# Nanobody changes against a Thermoplasmata DUF4429 protein

The target was a DUF4429 domain-containing protein from unclassified Thermoplasmata, possibly a single domain of it.

Target sequence: MPDIIMEINAKKADIILYDNKIKINRRKRGGILGGIPQERVLMLKDISNVNFTPVLRFRTVYGFIQFVIKGAENRQYSGDPREYREVDSDENVVTFGYKEMPVFEGLRDAV

Starting nanobody, numbered sequentially along the chain: EVQLVESGGGVVQPGGSLRLSCVASRIIFKNSRMAWYRQTPGNQRDWLATILNGDSIMYADSVKGRFTVSRDNAKNTVYLQMNSLRPEDTALYYCRDLTEDYWGQGTLVTVSS

A model of the two together, with the target as the first chain:
């Protein structure tokens, strides 16, 4: 049975990292994310790496973590704030704010 | 081979405090990722906290504000400071090395009402 490694209760999602998988449970608020599953489960063996864009204090209002999937075409993001709609609607991406950044840095380091 | 030994468990009254230790032995020490869990008979292990490299520490909501994790790398030791203990904190407490995936044997904490 897999054990929990960490839990993150963030503004946009609850994330649980297990021994073998990541479970992302996105918050639904009036269909905000339309088309993205509320629950996304990614097996760690299927993740090749993690892309991480920090919040740039006084420059941007969000950062994100992207789980890069082995053998799949993964979207490429430049980090431009104008990409927010695309970034925030990607099922393999979680966006976060400045206060949440240390927790997501921890997640990046644990995966 | 890695061995993890928990200690510091015991019997305490509600509202009391205990400090648990987890000592790693017979390993090449590095800034390992460590976690604390607890378990009651017949139930899944509950994750309590994880300490990563550097200062990143994460806590389960059920213990946030009452439990504090720290480490002393010179002694190969991770600590769990438990304050404001409640009867529901009664459990067998384990530490885990997340880098090498080893578990301790556990130390029993009993909070009597």
């Amino acid at each position: 049975m897999p054990d929990i490694i960490m839990e993150i209760n963030a503004k946009k999602a609850d994330i649980i990292l297990y021994d073998n998988k990541i479970k992302i449970n996105r918050r639904k608020r009036g269909g905000i994310l339309g088309g993205i599953p509320q629950e996304r489960v990614l097996m760690l063996k299927d993740i090749s790496n993690v892309n991480f864009t920090p919040v740039l204090r006084f420059r941007t209002v969000y950062g994100f973590i992207q789980f890069v999937i082995k053998g799949a075409e993964n979207r490429q993001y430049s980090g431009d704030p104008r990409e927010y709609r695309e970034v925030d609607s990607d099922e393999n991406v979680v966006t976060f704010g400045y206060k949440e950044m240390p927790v997501f840095e921890g997640l990046r380091d644990a995966v | 081979e890695v061995q993890l030994v928990e200690s510091g468990g015991g019997v305490v009254q509600p509202g009391g405090s205990l400090r648990l230790s987890c000592v790693a032995s017979r390993i090449i020490f590095k800034n390992s990722r460590m976690a604390w869990y607890r378990q009651t008979p017949g139930n899944q292990r509950d994750w309590l906290a994880t300490i990563l490299n550097g200062d990143s520490i994460m806590y389960a909501d059920s213990v946030k504000g009452r439990f504090t994790v720290s480490r002393d790398n010179a002694k190969n030791t991770v600590y769990l400071q438990m304050n404001s203990l409640r009867p529901e904190d009664t459990a067998l407490y384990y530490c885990r090395d997340l880098t090498e995936d080893y578990w301790g044997q556990g130390t029993l904490v009993t909070v009597s009402s």

All structures and binding effects described here were computed, and only experiments could confirm them.

## Step 1: leucine 52 to isoleucine, arginine 96 to lysine

Changing the binder's leucine 52 to isoleucine and arginine 96 to lysine was predicted to be damaging. Leu52, in CDR2, had rested against the target's strand residue Met6 and helix residue Gly106, while Arg96, in CDR3, had formed a salt bridge with target Asp19.

The variant could not be placed reliably on the target. Isoleucine branches closer to the backbone than leucine, and lysine offers fewer hydrogen bonds than arginine, so either change could have been responsible. The starting design remained the baseline.

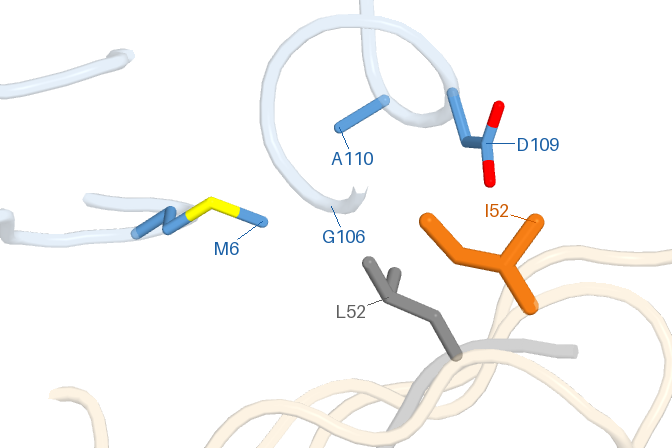
Leucine 52 to isoleucine beside target Met6, Gly106, Asp109 and Ala110, with the old side chain in gray, the new one in orange and target residues in blue. Only one of the repeated predictions is pictured each time, with dashes for its possible hydrogen bonds; the text goes by what most predictions agree on, which may be fewer bonds.

## Step 2: methionine 58 to phenylalanine

With methionine 58 changed to phenylalanine in CDR2, predicted affinity was much higher. The methionine had touched target Met6, Val103 and Gly106, bridging strand and helix. Phenylalanine kept all three and also reached Ile8, while the binder's framework Tyr37 gained a contact with target Asp3.

A broad, rigid ring probably covered this hydrophobic patch more fully than a slim, flexible chain. The Phe58 design became the baseline.

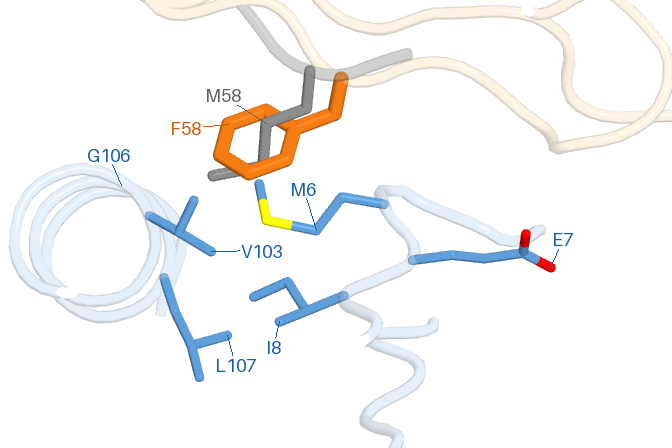
Methionine 58 to phenylalanine among target Met6, Ile8, Val103 and Gly106.

## Step 3: leucine 98 to valine

Shortening leucine 98 to valine in CDR3 was computed to be unfavorable. Both side chains lay against target Ile5, so the contacts did not explain the difference. The baseline kept Leu98.

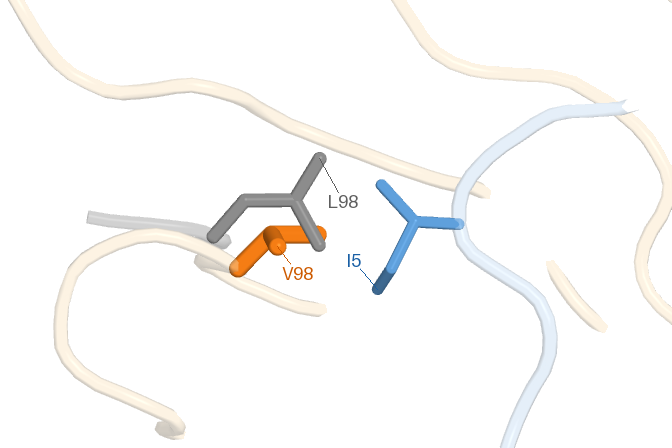
Leucine 98 to valine next to target Ile5.

## Step 4: methionine 34 to serine, leucine 98 to isoleucine

The pairing of methionine 34 to serine with leucine 98 to isoleucine was predicted to be tolerated, with no clear gain or loss. Position 34, in CDR1, had no lasting contact with the target in either form. Ile98 met target Ile5 as leucine had, consistent with one aliphatic side chain standing in for another. Neither change was carried forward.

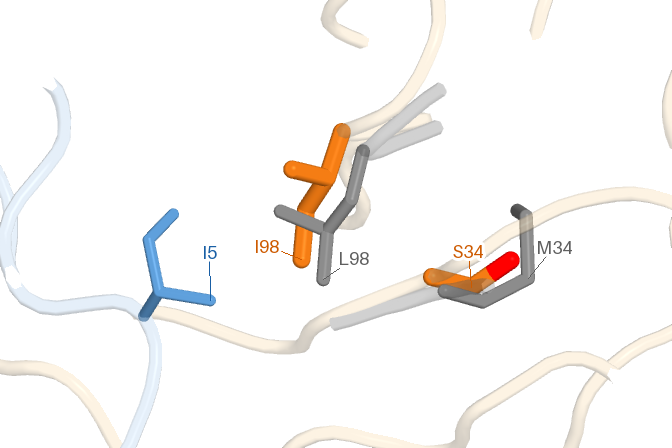
Leucine 98 to isoleucine and methionine 34 to serine, shown with target Ile5.

## Step 5: leucine 52 to phenylalanine

Predicted affinity was lower when leucine 52 was changed to phenylalanine. The ring still touched target Met6, but it exchanged Gly106 for Ala110, one turn farther along the helix.

Glycine leaves a shallow hollow on a helix surface, and leucine may have fitted there in a way the larger ring could not. Leu52 stayed in the baseline.

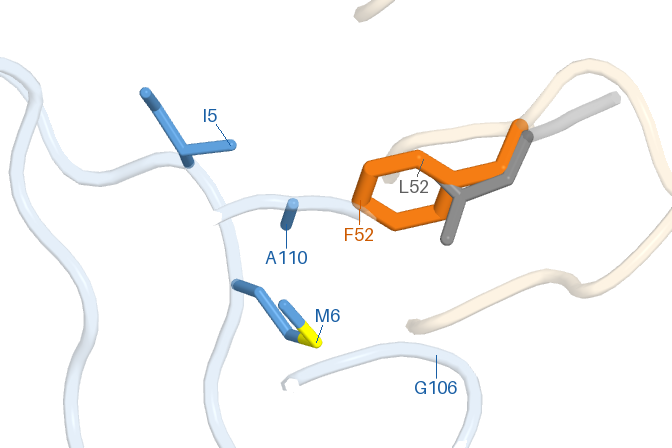
Leucine 52 to phenylalanine near target Met6, Gly106 and Ala110.

## Step 6: phenylalanine 58 to tyrosine

Changing phenylalanine 58 to tyrosine was predicted to stabilize the complex. The ring stayed against target Met6 and Ile8, no longer touched Gly106, and now made a hydrogen bond to the backbone of Val103.

Tyrosine differs only by a hydroxyl, so the likely benefit was a polar anchor on the helix added to the packing on the strand. The Tyr58 design became the baseline.

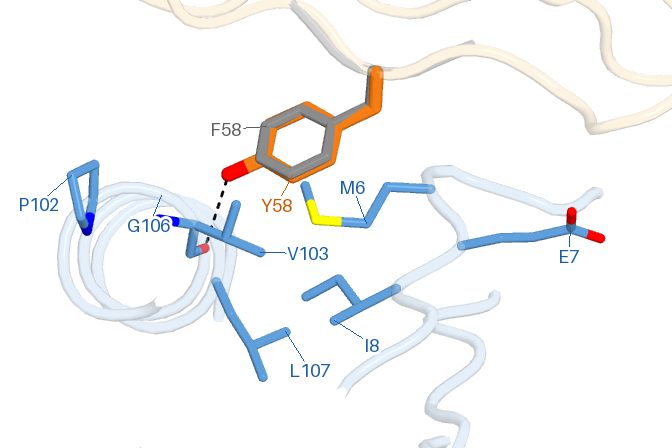
Phenylalanine 58 to tyrosine among target Met6, Ile8, Val103 and Gly106.

## Step 7: arginine 33 to serine, leucine 52 to aspartate

Arginine 33 to serine together with leucine 52 to aspartate was computed to be highly unfavorable. In the baseline, Arg33 of CDR1 hydrogen-bonded to the backbone of target Ala110, and Leu52 covered Met6 and Gly106. No dependable binding arrangement emerged for the variant.

Aspartate would have put a charge against a nonpolar surface, and serine was probably too short to reach Ala110. The two effects could not be separated, and both changes were dropped.

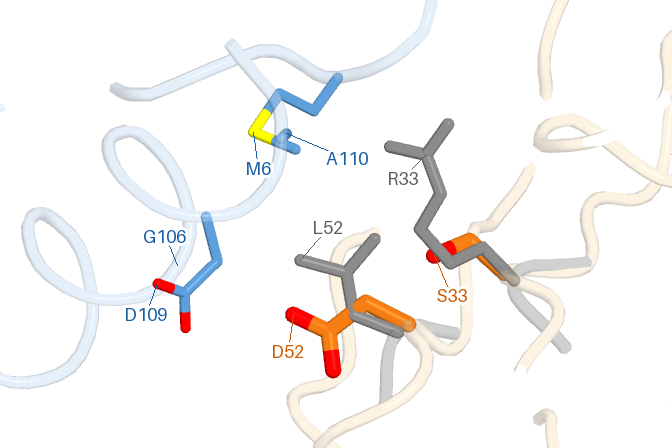
Leucine 52 to aspartate and arginine 33 to serine, overlaid on the baseline complex near target Met6, Gly106, Asp109 and Ala110.

## Step 8: arginine 33 to histidine, glycine 54 to serine

Changing arginine 33 to histidine and glycine 54 to serine was predicted to be advantageous. His33 gave up the hydrogen bond to target Ala110 and only grazed Asp109 and Ala110. Position 54, in CDR2, made no persistent target contact as either glycine or serine.

The contacts did not account for the gain, and neither change could be credited alone. The result did suggest that the arginine's hydrogen bond was dispensable. Both changes entered the baseline.

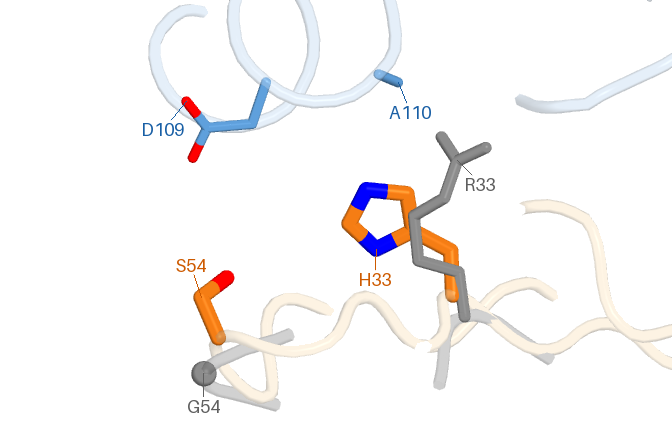
Arginine 33 to histidine and glycine 54 to serine, shown with target Asp109 and Ala110.

## Step 9: tyrosine 58 to leucine

Tyrosine 58 to leucine was predicted to destabilize the complex severely. Tyrosine had spanned target Met6, Ile8 and Val103 and hydrogen-bonded to the Val103 backbone, whereas the leucine variant had no well-defined placement.

Losing the hydroxyl was unlikely to be the whole reason, since methionine and phenylalanine also lacked it and had both supported a complex. Leucine's shorter, forked side chain may have failed to reach across the patch. The baseline kept Tyr58.

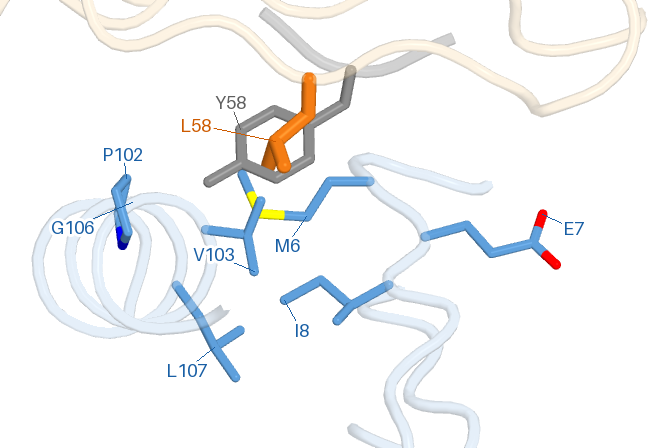
Tyrosine 58 to leucine among target Met6, Ile8, Val103 and Gly106.

## Step 10: threonine 50 to phenylalanine

Predicted affinity was far lower after threonine 50, in CDR2, was changed to phenylalanine. The threonine had hydrogen-bonded to the backbone of target Ile5, and without it the model found no convincing complex.

Phenylalanine has no side-chain group to make that bond, and its bulk probably crowded the target strand. Thr50 was retained.

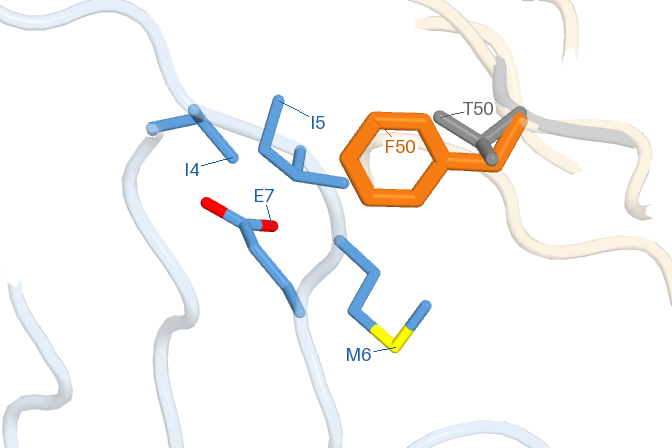
Threonine 50 to phenylalanine, overlaid on the baseline complex beside target Ile4, Ile5, Met6 and Glu7.

## Step 11: threonine 50 to asparagine

Changing threonine 50 to asparagine was predicted to be very damaging. The binder's position on the target again became uncertain, leaving no evidence of a replacement for the bond to Ile5.

Asparagine can form hydrogen bonds, but its polar atoms sit farther out and point differently. Taken with the phenylalanine result, this suggested that the site depended on threonine's compact shape and hydroxyl position. The baseline was unchanged.

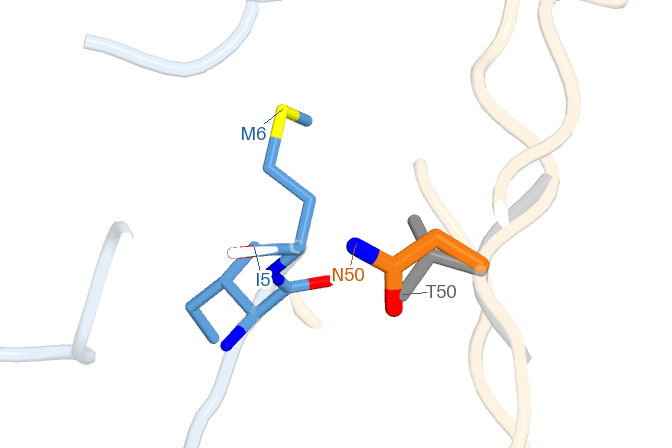
Threonine 50 to asparagine, overlaid on the baseline complex beside target Ile5 and Met6.

## Step 12: leucine 98 to valine

On the baseline carrying His33, Ser54 and Tyr58, leucine 98 to valine was predicted to be tolerated, leaving binding about level. Valine again preserved the contact with target Ile5.

The same change had been computed to be unfavorable in step 3, and the contacts did not reveal why the results differed. Its cost may have depended on the rest of the binder, or reflected variation between predictions. Leu98 stayed.

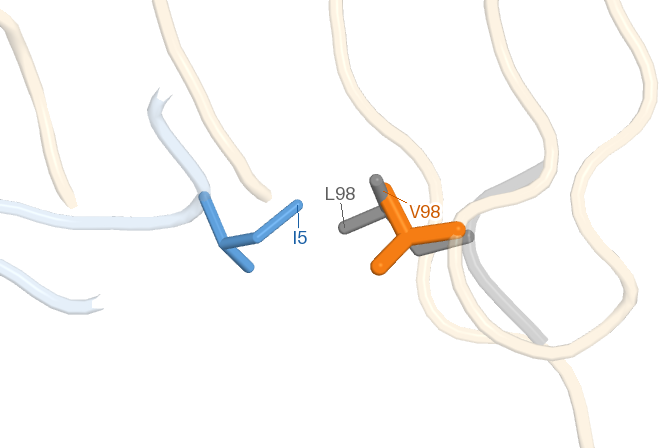
Leucine 98 to valine alongside target Ile5.

## Step 13: tyrosine 58 to proline

Replacing tyrosine 58 with proline was computed to be strongly unfavorable, and no trustworthy complex was obtained. Proline could supply neither the reach across target Met6, Ile8 and Val103 nor the hydroxyl for the Val103 backbone. It also lacks a backbone NH and may have distorted this part of CDR2. The change was discarded.

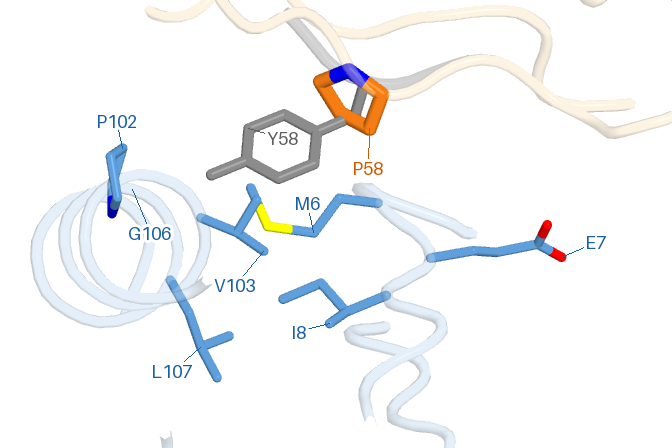
Tyrosine 58 to proline, overlaid on the baseline complex among target Met6, Ile8, Val103 and Gly106.

## Step 14: aspartate 55 to glycine

Predicted affinity was essentially unchanged by aspartate 55 to glycine. Neither residue engaged the target consistently, which probably explained why removing a charge from this part of CDR2 mattered so little. The baseline kept Asp55.

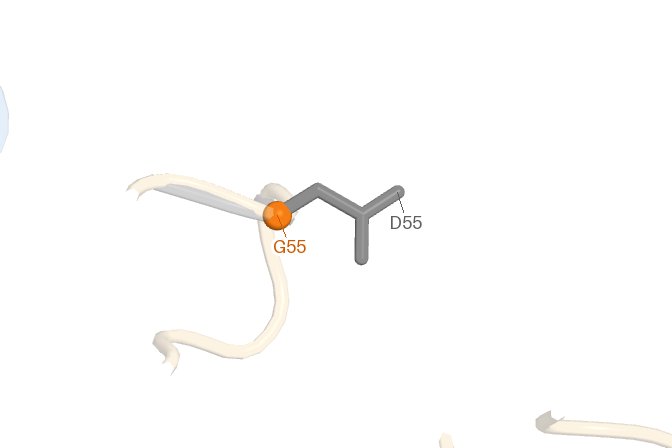
Aspartate 55 to glycine, with no target residue near enough to be drawn.

## Step 15: serine 32 to valine, methionine 34 to threonine

Serine 32 to valine with methionine 34 to threonine was computed to be neutral. Neither CDR1 position held a stable target contact before or after. Elsewhere, the binder's Arg96 gained a salt bridge with target Asp3, but this brought no overall advantage. Neither change was adopted.

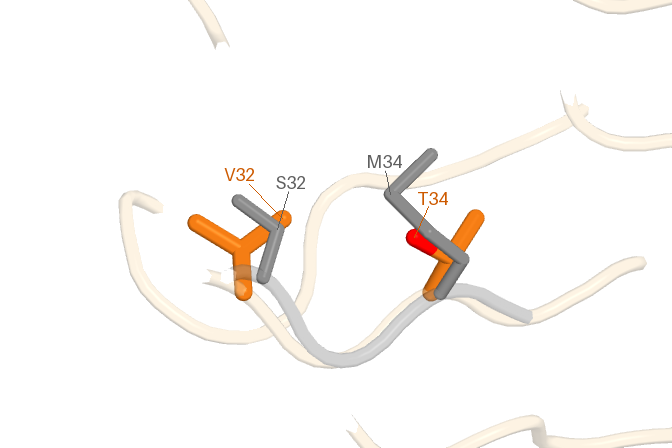
Serine 32 to valine and methionine 34 to threonine, with no target residue within drawing range.

## Step 16: leucine 52 to isoleucine, leucine 98 to asparagine

Combining leucine 52 to isoleucine with leucine 98 to asparagine was predicted to destabilize the complex greatly. The leucines had covered target Met6 and Gly106, and target Ile5, respectively. The variant did not settle into a credible binding position.

Asparagine would have set a polar amide against Ile5, and isoleucine may have fitted poorly near Gly106. Ile52 had also featured in the loss at step 1, but was never tested alone, so its role remained uncertain. Both leucines were kept.

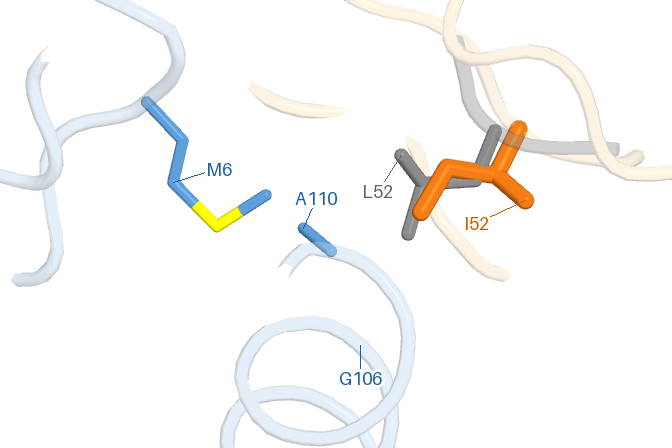
Leucine 52 to isoleucine, overlaid on the baseline complex near target Met6, Gly106 and Ala110.

## The resulting design

The best design was the baseline from step 8, which differed from the start by arginine 33 to histidine, glycine 54 to serine and methionine 58 to tyrosine. Its predicted affinity was much higher than the starting nanobody's, and its interface was modelled with confidence.

Final sequence: EVQLVESGGGVVQPGGSLRLSCVASRIIFKNSHMAWYRQTPGNQRDWLATILNSDSIYYADSVKGRFTVSRDNAKNTVYLQMNSLRPEDTALYYCRDLTEDYWGQGTLVTVSS

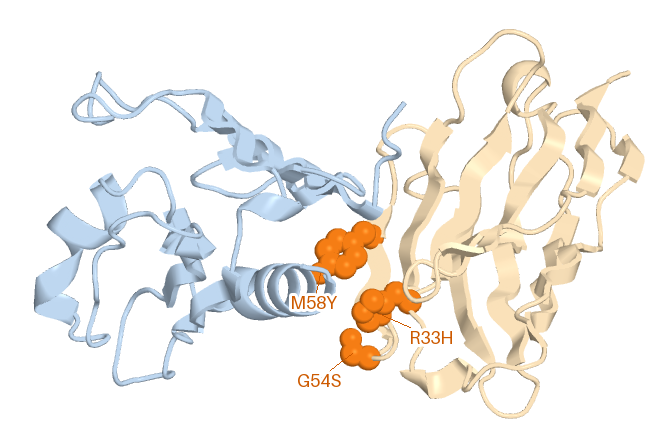
The whole final complex, with the target in pale blue, the binder in pale orange and side chains that differ from the start as orange spheres.

## What the predictions favored for this target

The modelled interface ran along the target's N-terminal loop and strand and onto the helix beside them. The binder's framework carried much of it. Trp47 lay along target Ile4 through Glu7 and hydrogen-bonded to the Ile5 backbone, while Tyr37 bonded to the Ile4 backbone. Arg45 formed a salt bridge with target Asp3, which Tyr37 and Trp103 also touched, and Gln44 met target Met1. None of these positions was varied, nor was binder Asp61, which sat near the like-charged target Glu7.

In CDR2, the predictions favored an aromatic ring at position 58 over target Met6, Ile8 and Val103, ideally tyrosine with its backbone hydrogen bond. They favored threonine at 50 for the Ile5 backbone and leucine at 52 against Met6 and Gly106. In CDR3, they favored an aliphatic residue at 98 against Ile5, with leucine the safest, and supported keeping Arg96 opposite Asp19, though it was never changed alone. His33 and Ser54 were favored as a pair, while the changes tried at 32, 34 and 55 offered no gain.

The predictions argued against leucine or proline at 58, phenylalanine or asparagine at 50, and phenylalanine at 52. With less certainty, because these came in pairs, they also argued against isoleucine or aspartate at 52 and asparagine at 98.